The target was ribosome-binding factor A.

Target sequence: MPKEYKRTQRVGEMIQRDLADIIRRDINDSSLGMITIASVDVSPDLKYAKVYISLLANKREPAEVVALLNQAAGSLRHELAQRLTIRVTPRLHFIHDGTVEYALQLSHLIDSVVPSPLADGETDADNANNPSNDKHE

Starting minibinder sequence: QNDNGRFYERFNFITIVPIDDEDDGGEIVYIYIYTNVDVEIDDGGIRARASVSASVRNPKFDRLFFRLARRKVVIHTIAAIIAALRRAAQ

A model of the two together, with the target as the first chain:
Amino acid sequence: MPKEYKRTQRVGEMIQRDLADIIRRDINDSSLGMITIASVDVSPDLKYAKVYISLLANKREPAEVVALLNQAAGSLRHELAQRLTIRVTPRLHFIHDGTVEYALQLSHLIDSVVPSPLADGETDADNANNPSNDKHE
Amino acid sequence: QNDNGRFYERFNFITIVPIDDEDDGGEIVYIYIYTNVDVEIDDGGIRARASVSASVRNPKFDRLFFRLARRKVVIHTIAAIIAALRRAAQ
């Protein structure tokens, strides 16, 4: 039995993957730093998508980068429409999400106060961070 | 989504990394770093499981990739836990 909220979640994940590739190709400005797509919330009617962006090691104000992305939203949507397998492509609205930046600050604090036995993740973290049967393995 | 007093959520982060190949005038190379975090909250506490990968593995940038990937896993795991706690409280 399909659930309606899972459709918006699937569409959001499709947008996240395709949009990352589109932004990579179309944004020729390394001064934007590292851009992270943290989540994509698609409205129930599939007409709108909120794209939450986090900025790390960025030389510009977050509001400026988000404004640049929103200025390009129509062009990004056009390219997204060519890649998505759904009939309707949501309009994009980029929003700054400071959670990742806050997490960075917290990770630095943890490193400076407590020796983190496994605070740094690994590329295949399933072994190191995996609570394989409930906790940590 | 809570299920039998258990909260579970998967978080996907995609980071677009610009890499200067050489001097200031060099060609900019972009890679993705994918970080996926599964967070589970129940009576036993909070558990997080993360994995990281990249769109392109170029031996020229392996050291940079591994350093960035390790930092991204930690940062995004913490961010996912924060987000999961906020969602579980609602």
């Amino acid at each position: 039995m399909p659930k309606e909220y899972k459709r918006t979640q699937r569409v959001g994940e499709m947008i996240q993957r395709d949009l990352a590739d589109i932004i990579r190709r179309d944004i020729n400005d390394s001064s934007l730093g590292m851009i992270t797509i943290a989540s994509v919330d698609v409205s129930p009617d599939l007409k709108y998508a909120k794209v939450y962006i986090s900025l790390l090691a960025n030389k510009r104000e977050p509001a400026e980068v988000v404004a640049l992305l929103n200025q390009a939203a129509g062009s990004l949507r056009h390219e997204l429409a060519q890649r998505l397998t759904i009939r309707v492509t949501p309009r994009l609205h980029f929003i700054h999400d400071g959670t990742v930046e806050y997490a960075l600050q917290l990770s630095h604090l943890i490193d400076s106060v407590v020796p983190s036995p496994l605070a740094d993740g690994e590329t295949d973290a399933d072994n190191a961070n995996n609570p394989s049967n409930d906790k940590h393995e | 989504q809570n299920d039998n007093g258990r909260f579970y959520e998967r978080f996907n982060f995609i980071t677009i990394v610009p890499i200067d190949d050489e001097d200031d005038g060099g060609e900019i190379v972009y890679i993705y770093i994918y970080t996926n975090v599964d967070v589970e909250i129940d009576d036993g506490g909070i558990r997080a499981r993360a994995s990281v990968s990249a769109s392109v593995r170029n031996p020229k940038f392996d050291r940079l990739f591994f350093r960035l990937a390790r930092r991204k896993v930690v940062i995004h795991t913490i961010a996912a836990i924060i987000a999961a706690l906020r969602r579980a409280a609602q």

None of these binders was made or assayed; all structures and binding outcomes are computed predictions.

## Candidate 1: Two positions on strand 4

The binder changes Ala48Val and Arg49Ser were together predicted to be harmless, with no gain over the starting design, which remained the baseline. Neither position held a steady contact with the target before or after. The binder shifted and its Ile82 picked up a contact with target Ala103, to no evident benefit.

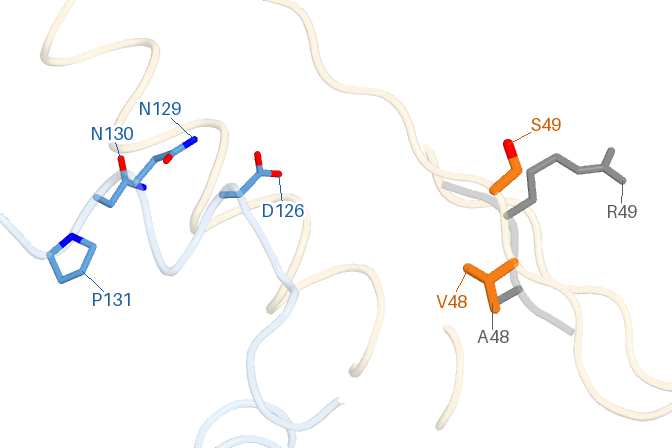
Arg49Ser and Ala48Val, with old side chains in gray, new ones in orange, and target Asp126, Asn129, Asn130 and Pro131 in blue. Dashes in these pictures mark polar contacts in a single prediction; only those that persist from model to model count as bonds in the text.

## Candidate 2: Glycine at 14, threonine at 18

Ile14Gly with Pro18Thr was expected to reduce affinity sharply. In the baseline, binder Ile14 lay against target Gln16 and Arg17 and made a backbone hydrogen bond with target Ile37. Farther along strand 2, Pro18 rested on target Ser30, Gly33 and Met34. The altered binder could not be placed reliably. Glycine removes side-chain packing and tends to loosen a strand, but either change could have contributed.

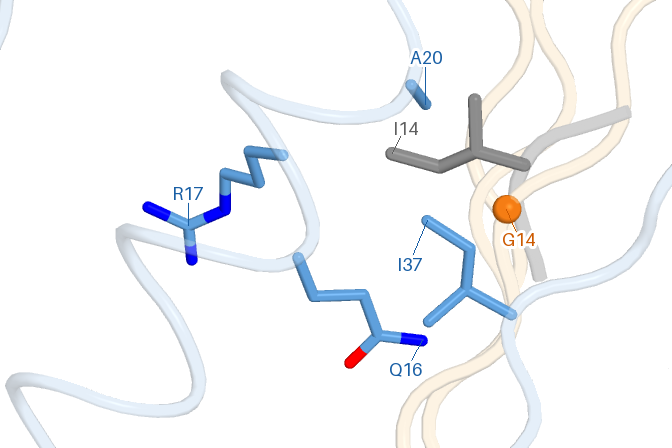
Ile14Gly beside target Gln16, Arg17, Ala20 and Ile37.

## Candidate 3: Phenylalanine at 14, leucine at 78

With Ile14Phe and Ile78Leu, the design was less likely to bind, by the model. Ile78, on the binder's helix, had touched target Ala103 and Ser107, but no dependable structure emerged to show the new contacts. Both changes kept hydrophobic character, which suggested a problem of shape, perhaps a ring too bulky for position 14.

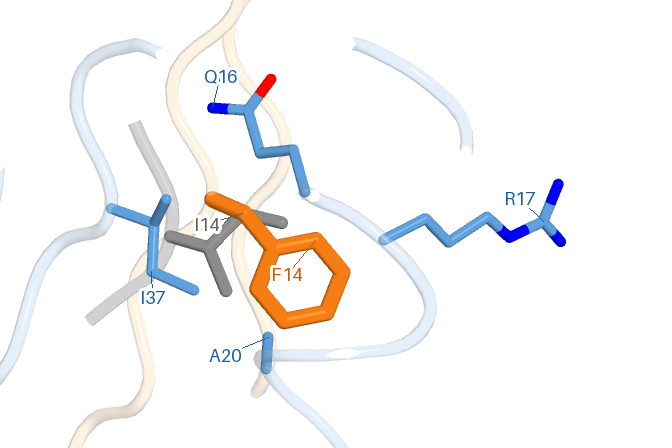
Ile14Phe with target Gln16, Arg17, Ala20 and Ile37.

## Candidate 4: Leucine at 16

Ile16Leu was computed to be neutral and was not kept. Like isoleucine, leucine on strand 2 nestled against target Ala20 and Ile23, and the backbone hydrogen bond with target Ile35 persisted. The two side chains have the same size but branch at different carbons, a difference this hydrophobic patch appeared to tolerate.

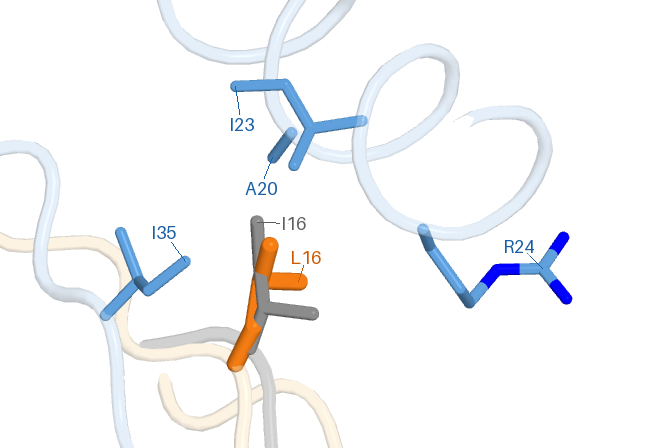
Ile16Leu among target Ala20, Ile23, Arg24 and Ile35.

## Candidate 5: Serine at 14

Ile14Ser, made alone, was predicted to be harmful. Serine preserved the backbone pairing with target Ile37 and added hydrogen bonds to the side chain and backbone of target Gln16. However, contact with target Arg17 disappeared and the binder shifted. The new bonds probably could not repay the lost packing, since polar groups must give up bonds to water before they can pair with each other.

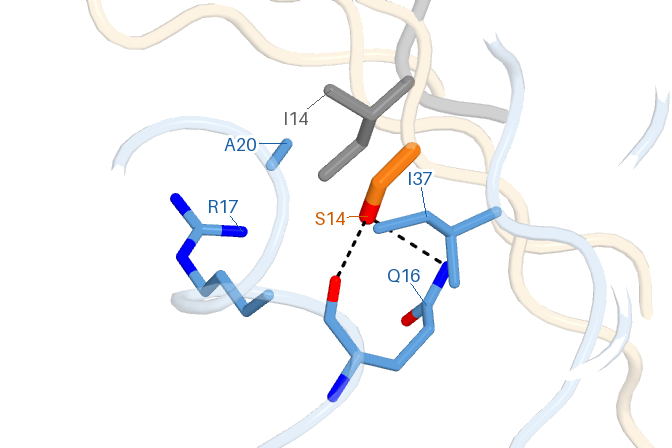
Ile14Ser near target Gln16, Arg17, Ala20 and Ile37.

## Candidate 6: Glutamate at 20, arginine at 66

Asp20Glu and Phe66Arg were together expected to enhance affinity, and both entered the baseline. Binder Asp20, on strand 2, had only grazed target Ser30, and Phe66, on the helix, had no lasting target partner. The binder shifted, but neither new side chain engaged the target steadily. The contacts therefore did not explain the gain, and neither change could be credited alone.

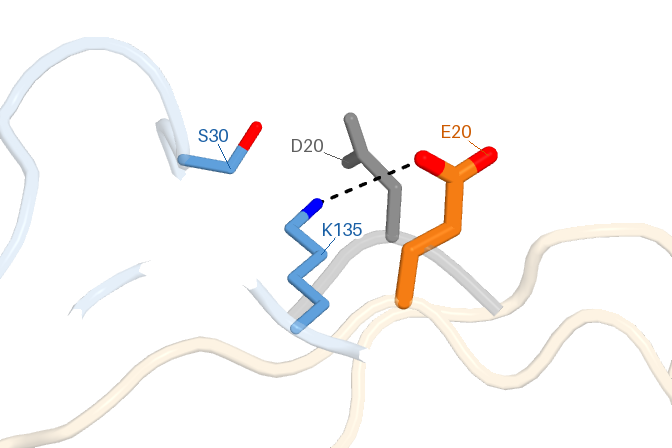
Asp20Glu with target Ser30 and Lys135.

## Candidate 7: Methionine at 13, glutamine at 14

Combining Phe13Met with Ile14Gln was computed to be highly unfavorable. In the baseline, binder Phe13 covered target Thr36, Ala38 and Val100, while Ile14 met target Gln16 and Arg17. No trustworthy complex was obtained after the changes. Neighbors on a strand point in opposite directions, so this pair may have disturbed packing on both faces at once.

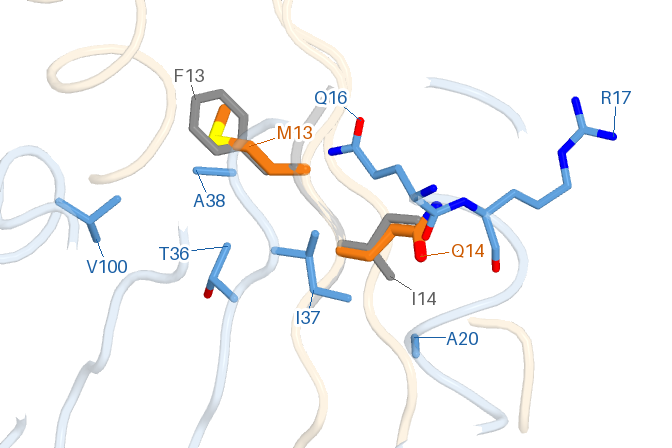
Ile14Gln and Phe13Met amid target Gln16, Arg17, Thr36, Ala38 and Val100.

## Candidate 8: Arginine at 83

Ala83Arg made the design more likely to bind, by the model, and was carried forward. Alanine at this position on the binder's helix had made no steady contact. Arginine formed a salt bridge with target Asp97, hydrogen-bonded to target Ser39 and lay along target Thr99. A turn away, binder Arg87 gained a salt bridge with target Asp41. A long, positively charged side chain seemed well suited to an acidic region that alanine could not reach.

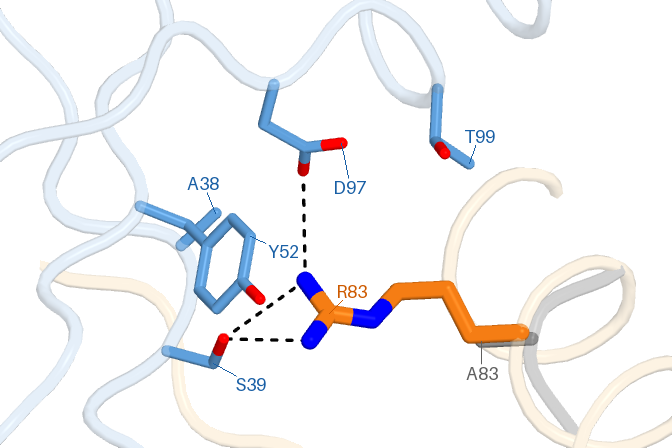
Ala83Arg with target Ala38, Ser39, Tyr52, Asp97 and Thr99.

## Candidate 9: Valine at 15

Thr15Val was expected to reduce affinity. On binder strand 2, threonine had touched target Met34 and hydrogen-bonded to target Thr36. Valine touched both but could not make that bond, and an added contact between binder Phe13 and target Val100 did not compensate. Because valine has nearly threonine's shape, with a methyl in place of the hydroxyl, the comparison pointed to the hydroxyl as the useful feature.

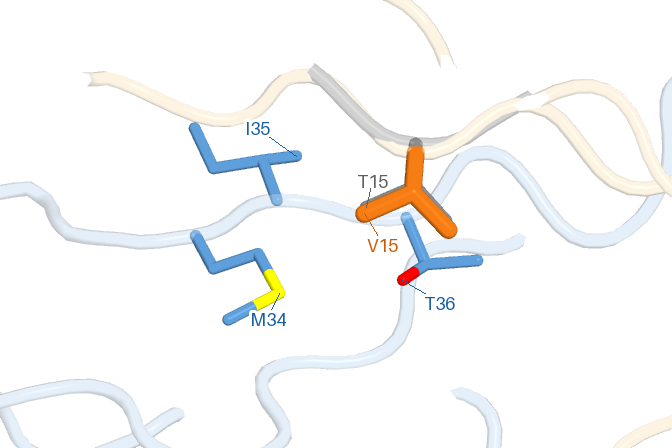
Thr15Val alongside target Met34, Ile35 and Thr36.

## Candidate 10: Glutamate at 71

The charge reversal Arg71Glu was predicted to make little difference, so the baseline kept arginine. Neither side chain at this position on the binder's helix held a steady target contact in this comparison, which probably explained why either charge was acceptable.

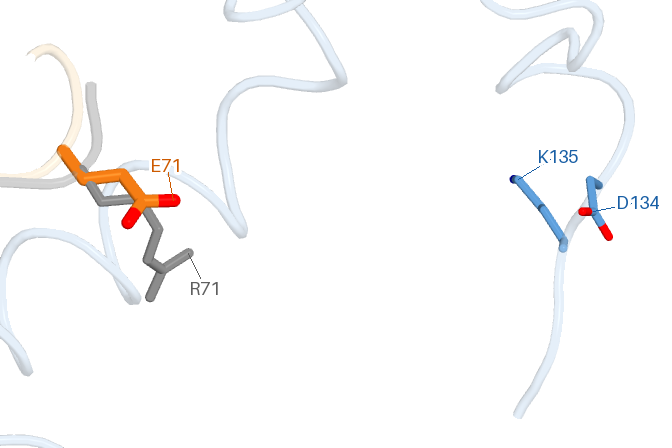
Arg71Glu with target Asp134 and Lys135.

## Candidate 11: Histidine at 18

Pro18His was computed to be unfavorable. The binder's proline had sat against target Gly33 and Met34, whereas histidine only brushed target Ile27, Ser30 and Gly33. Contacts gained by binder Ile14 with target Ala20 and by binder Lys72 with target Met34 did not make up the difference. Proline's compact ring seemed to fit this surface better than a larger, more polar one.

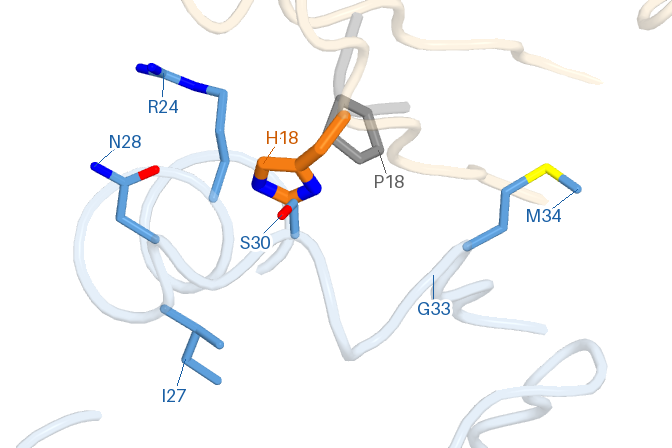
Pro18His near target Ile27, Ser30, Gly33 and Met34.

## Candidate 12: Tyrosine at 76

His76Tyr was expected to leave affinity about the same and was not adopted. On the binder's helix, histidine had made only glancing contact with target Thr36 and Val100. Tyrosine pressed against both, reached target Leu56 and hydrogen-bonded to Thr36. Why these additions brought no advantage was unclear, a reminder that a fuller-looking interface need not be predicted to bind more tightly.

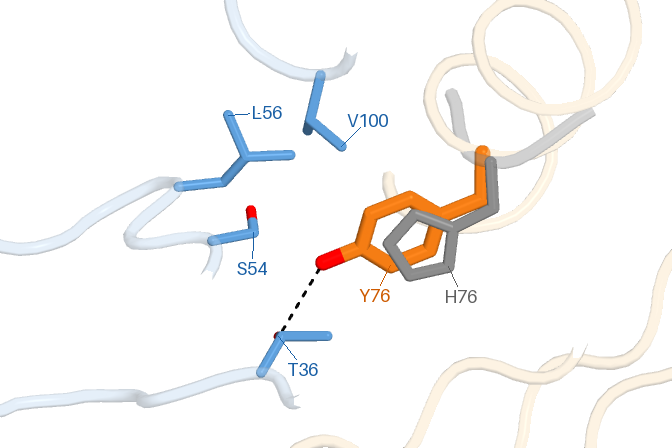
His76Tyr among target Thr36, Ser54, Leu56 and Val100.

## Candidate 13: Glutamine at 13, glutamate at 70

The pair Phe13Gln and Arg70Glu was predicted to be harmful. Binder Phe13 had spanned target Thr36 and Ala38, but glutamine retained only Ala38. On the helix, Arg70 had skimmed target Asn127, and glutamate found no steady partner. The bonds from binder Arg83 to target Ser39 and from binder Arg87 to target Asp41 were also lost. Removing the aromatic ring was a plausible cause, though the charge reversal could not be excluded.

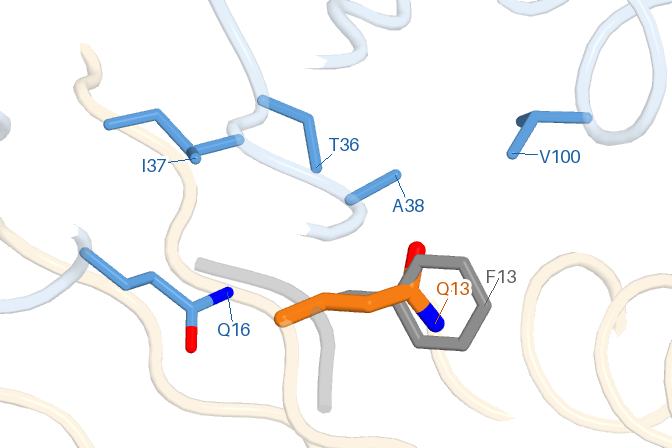
Phe13Gln with target Gln16, Thr36, Ile37, Ala38 and Val100.

## Candidate 14: Alanine at 16

After Ile16Ala, the design was far less likely to bind, by the model. The backbone hydrogen bond with target Ile35 survived, but alanine no longer reached target Ala20 and Ile23. Extra packing of binder Thr15 against target Thr36 was no substitute. Since leucine had been tolerated here, the position appeared to need hydrophobic bulk in addition to strand pairing.

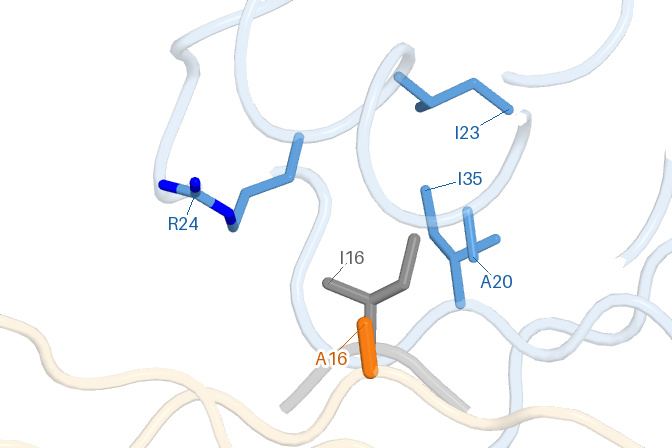
Ile16Ala beside target Ala20, Ile23, Arg24 and Ile35.

## Candidate 15: Tryptophan at 15

Thr15Trp was computed to be strongly unfavorable. The binder's threonine had engaged target Met34 and Thr36, while the tryptophan variant gave no reliable binding arrangement. Like valine, tryptophan lacks the hydroxyl, and its large ring system may also have crowded the paired strands, which would fit the heavier penalty.

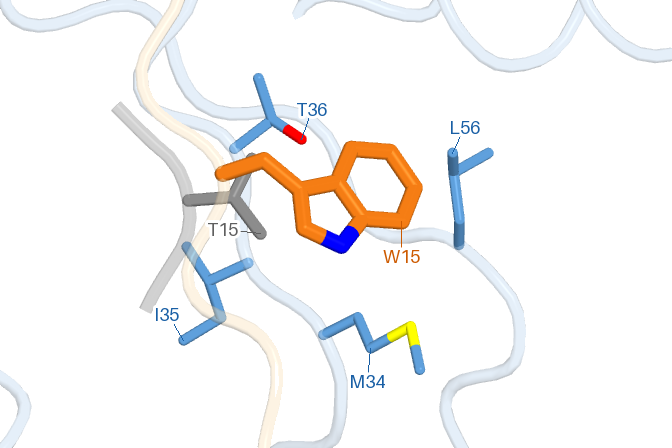
Thr15Trp with target Met34, Ile35, Thr36 and Leu56.

## Candidate 16: Leucine at 72

Lys72Leu was predicted to be helpful and joined the baseline. Lysine on the binder's helix had lightly touched target Met34 and Leu56, and leucine merely grazed Leu56, so direct contacts offered little explanation. Removing a charge beside hydrophobic target residues may have made it easier to exclude water there.

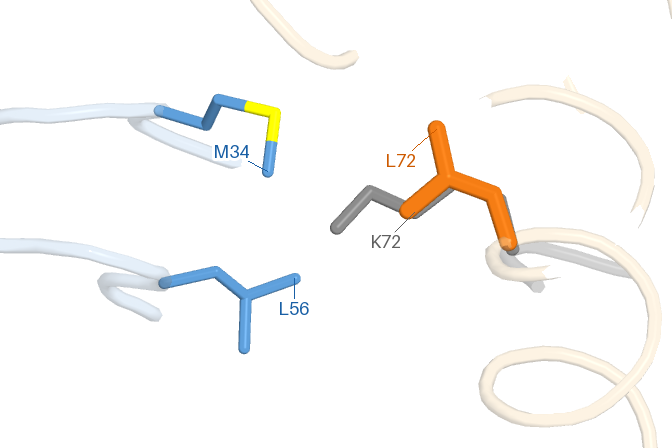
Lys72Leu near target Met34 and Leu56.

## Candidate 17: Serine at 14, isoleucine at 30

Together, Ile14Ser and Tyr30Ile were expected to reduce affinity greatly. Binder Ser14 kept only the backbone bond with target Ile37. On strand 3, Ile30 still met target Arg24 but lacked tyrosine's hydrogen bond to target Asn28. The binder moved, its Pro18 left target Met34, and its Tyr32 lost both packing and hydrogen bonding with target Asp21. The drop exceeded that of Ile14Ser alone on an earlier baseline, suggesting that Tyr30 also mattered.

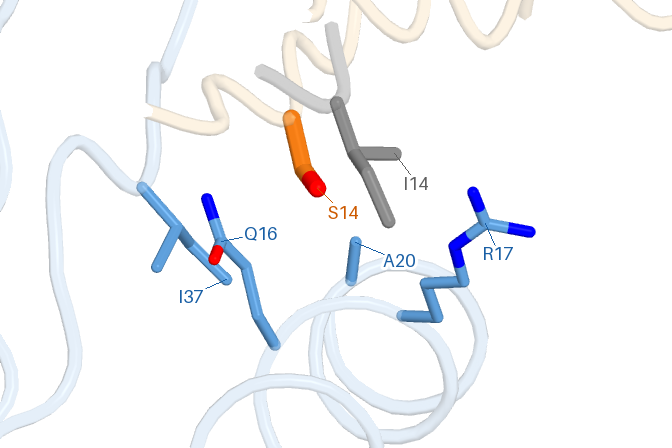
Ile14Ser alongside target Gln16, Arg17, Ala20 and Ile37.

## Candidate 18: Valine at 30

Tyr30Val by itself left the design less likely to bind, by the model. Like isoleucine, valine maintained contact with target Arg24 but lost the bond to target Asn28. The binder shifted, bringing its Ile28 against target Asn28 and Asp29. Meanwhile its Asn12 and Arg83 lost hydrogen bonds to target Glu13 and Ser39, respectively, and its Pro18 parted from target Met34. Tyrosine's reach and hydroxyl may thus have helped seat the whole binder.

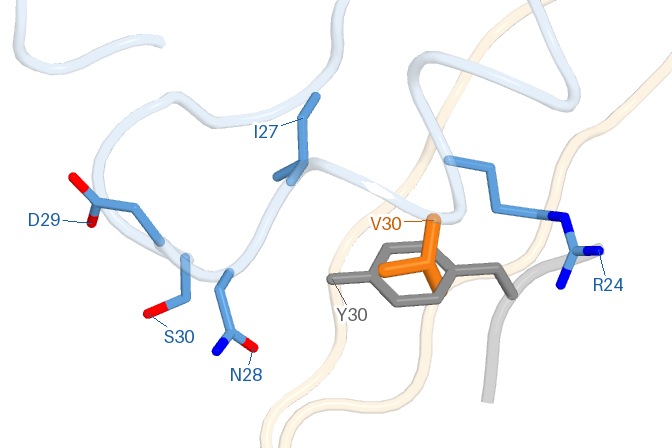
Tyr30Val with target Arg24, Ile27, Asn28, Asp29 and Ser30.

## Candidate 19: Leucine at 78

On its own, Ile78Leu was predicted to be harmless but no improvement, and it was not retained. Leucine lay against target Ala103 and Ser107 as isoleucine had, while the binder shifted and its Tyr30 gained a hydrogen bond to the backbone of target Asp29. This made Ile14Phe the likelier cause of the loss in candidate 3, although the baselines differed.

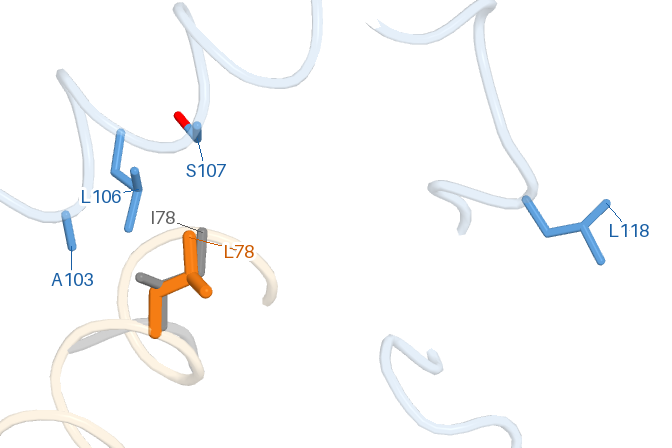
Ile78Leu among target Ala103, Leu106, Ser107 and Leu118.

## The final design

The best design was candidate 16, which carried Asp20Glu, Phe66Arg, Lys72Leu and Ala83Arg. By the model, it was far more likely to bind than the starting design, and its interface was predicted with confidence.

Final sequence: QNDNGRFYERFNFITIVPIEDEDDGGEIVYIYIYTNVDVEIDDGGIRARASVSASVRNPKFDRLFRRLARRLVVIHTIAAIIRALRRAAQ

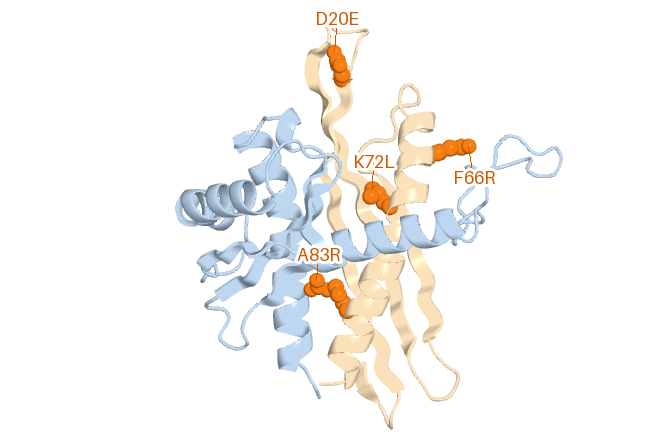
The final complex, with the target in pale blue, the binder in pale orange and side chains that differ from the start as orange spheres.

## What the target wanted from a binder

The predictions favored a binder strand paired with the backbone of target Ile35 and Ile37 and supported by closely fitting side chains. These were isoleucine at binder position 14 against target Gln16 and Arg17, isoleucine or leucine at 16 against target Ala20 and Ile23, threonine at 15 for its hydrogen bond to target Thr36, and proline at 18 beside target Gly33 and Met34. Phenylalanine at 13 also seemed useful, though it was never changed alone.

On the binder's next strand, tyrosine was preferred at 30, where it reached target Asn28. Binder Tyr32 bonded to target Asp21 and Arg24 but was not varied. The binder's helix laid nonpolar residues at 75, 78, 79 and 82 along the target helix from Thr99 to Ser107, with isoleucine or leucine acceptable at 78. The predictions also favored arginine at binder position 83, near target Asp97, and leucine over lysine at 72. Binder Glu20 and Arg66 were favored as a pair, for no clear structural reason.

The predictions argued against small or polar residues at binder position 14, and probably an aromatic ring there too. They also disfavored shrinking position 16, removing the hydroxyl or adding bulk at 15, placing histidine at 18, and replacing Tyr30 with a shorter aliphatic side chain.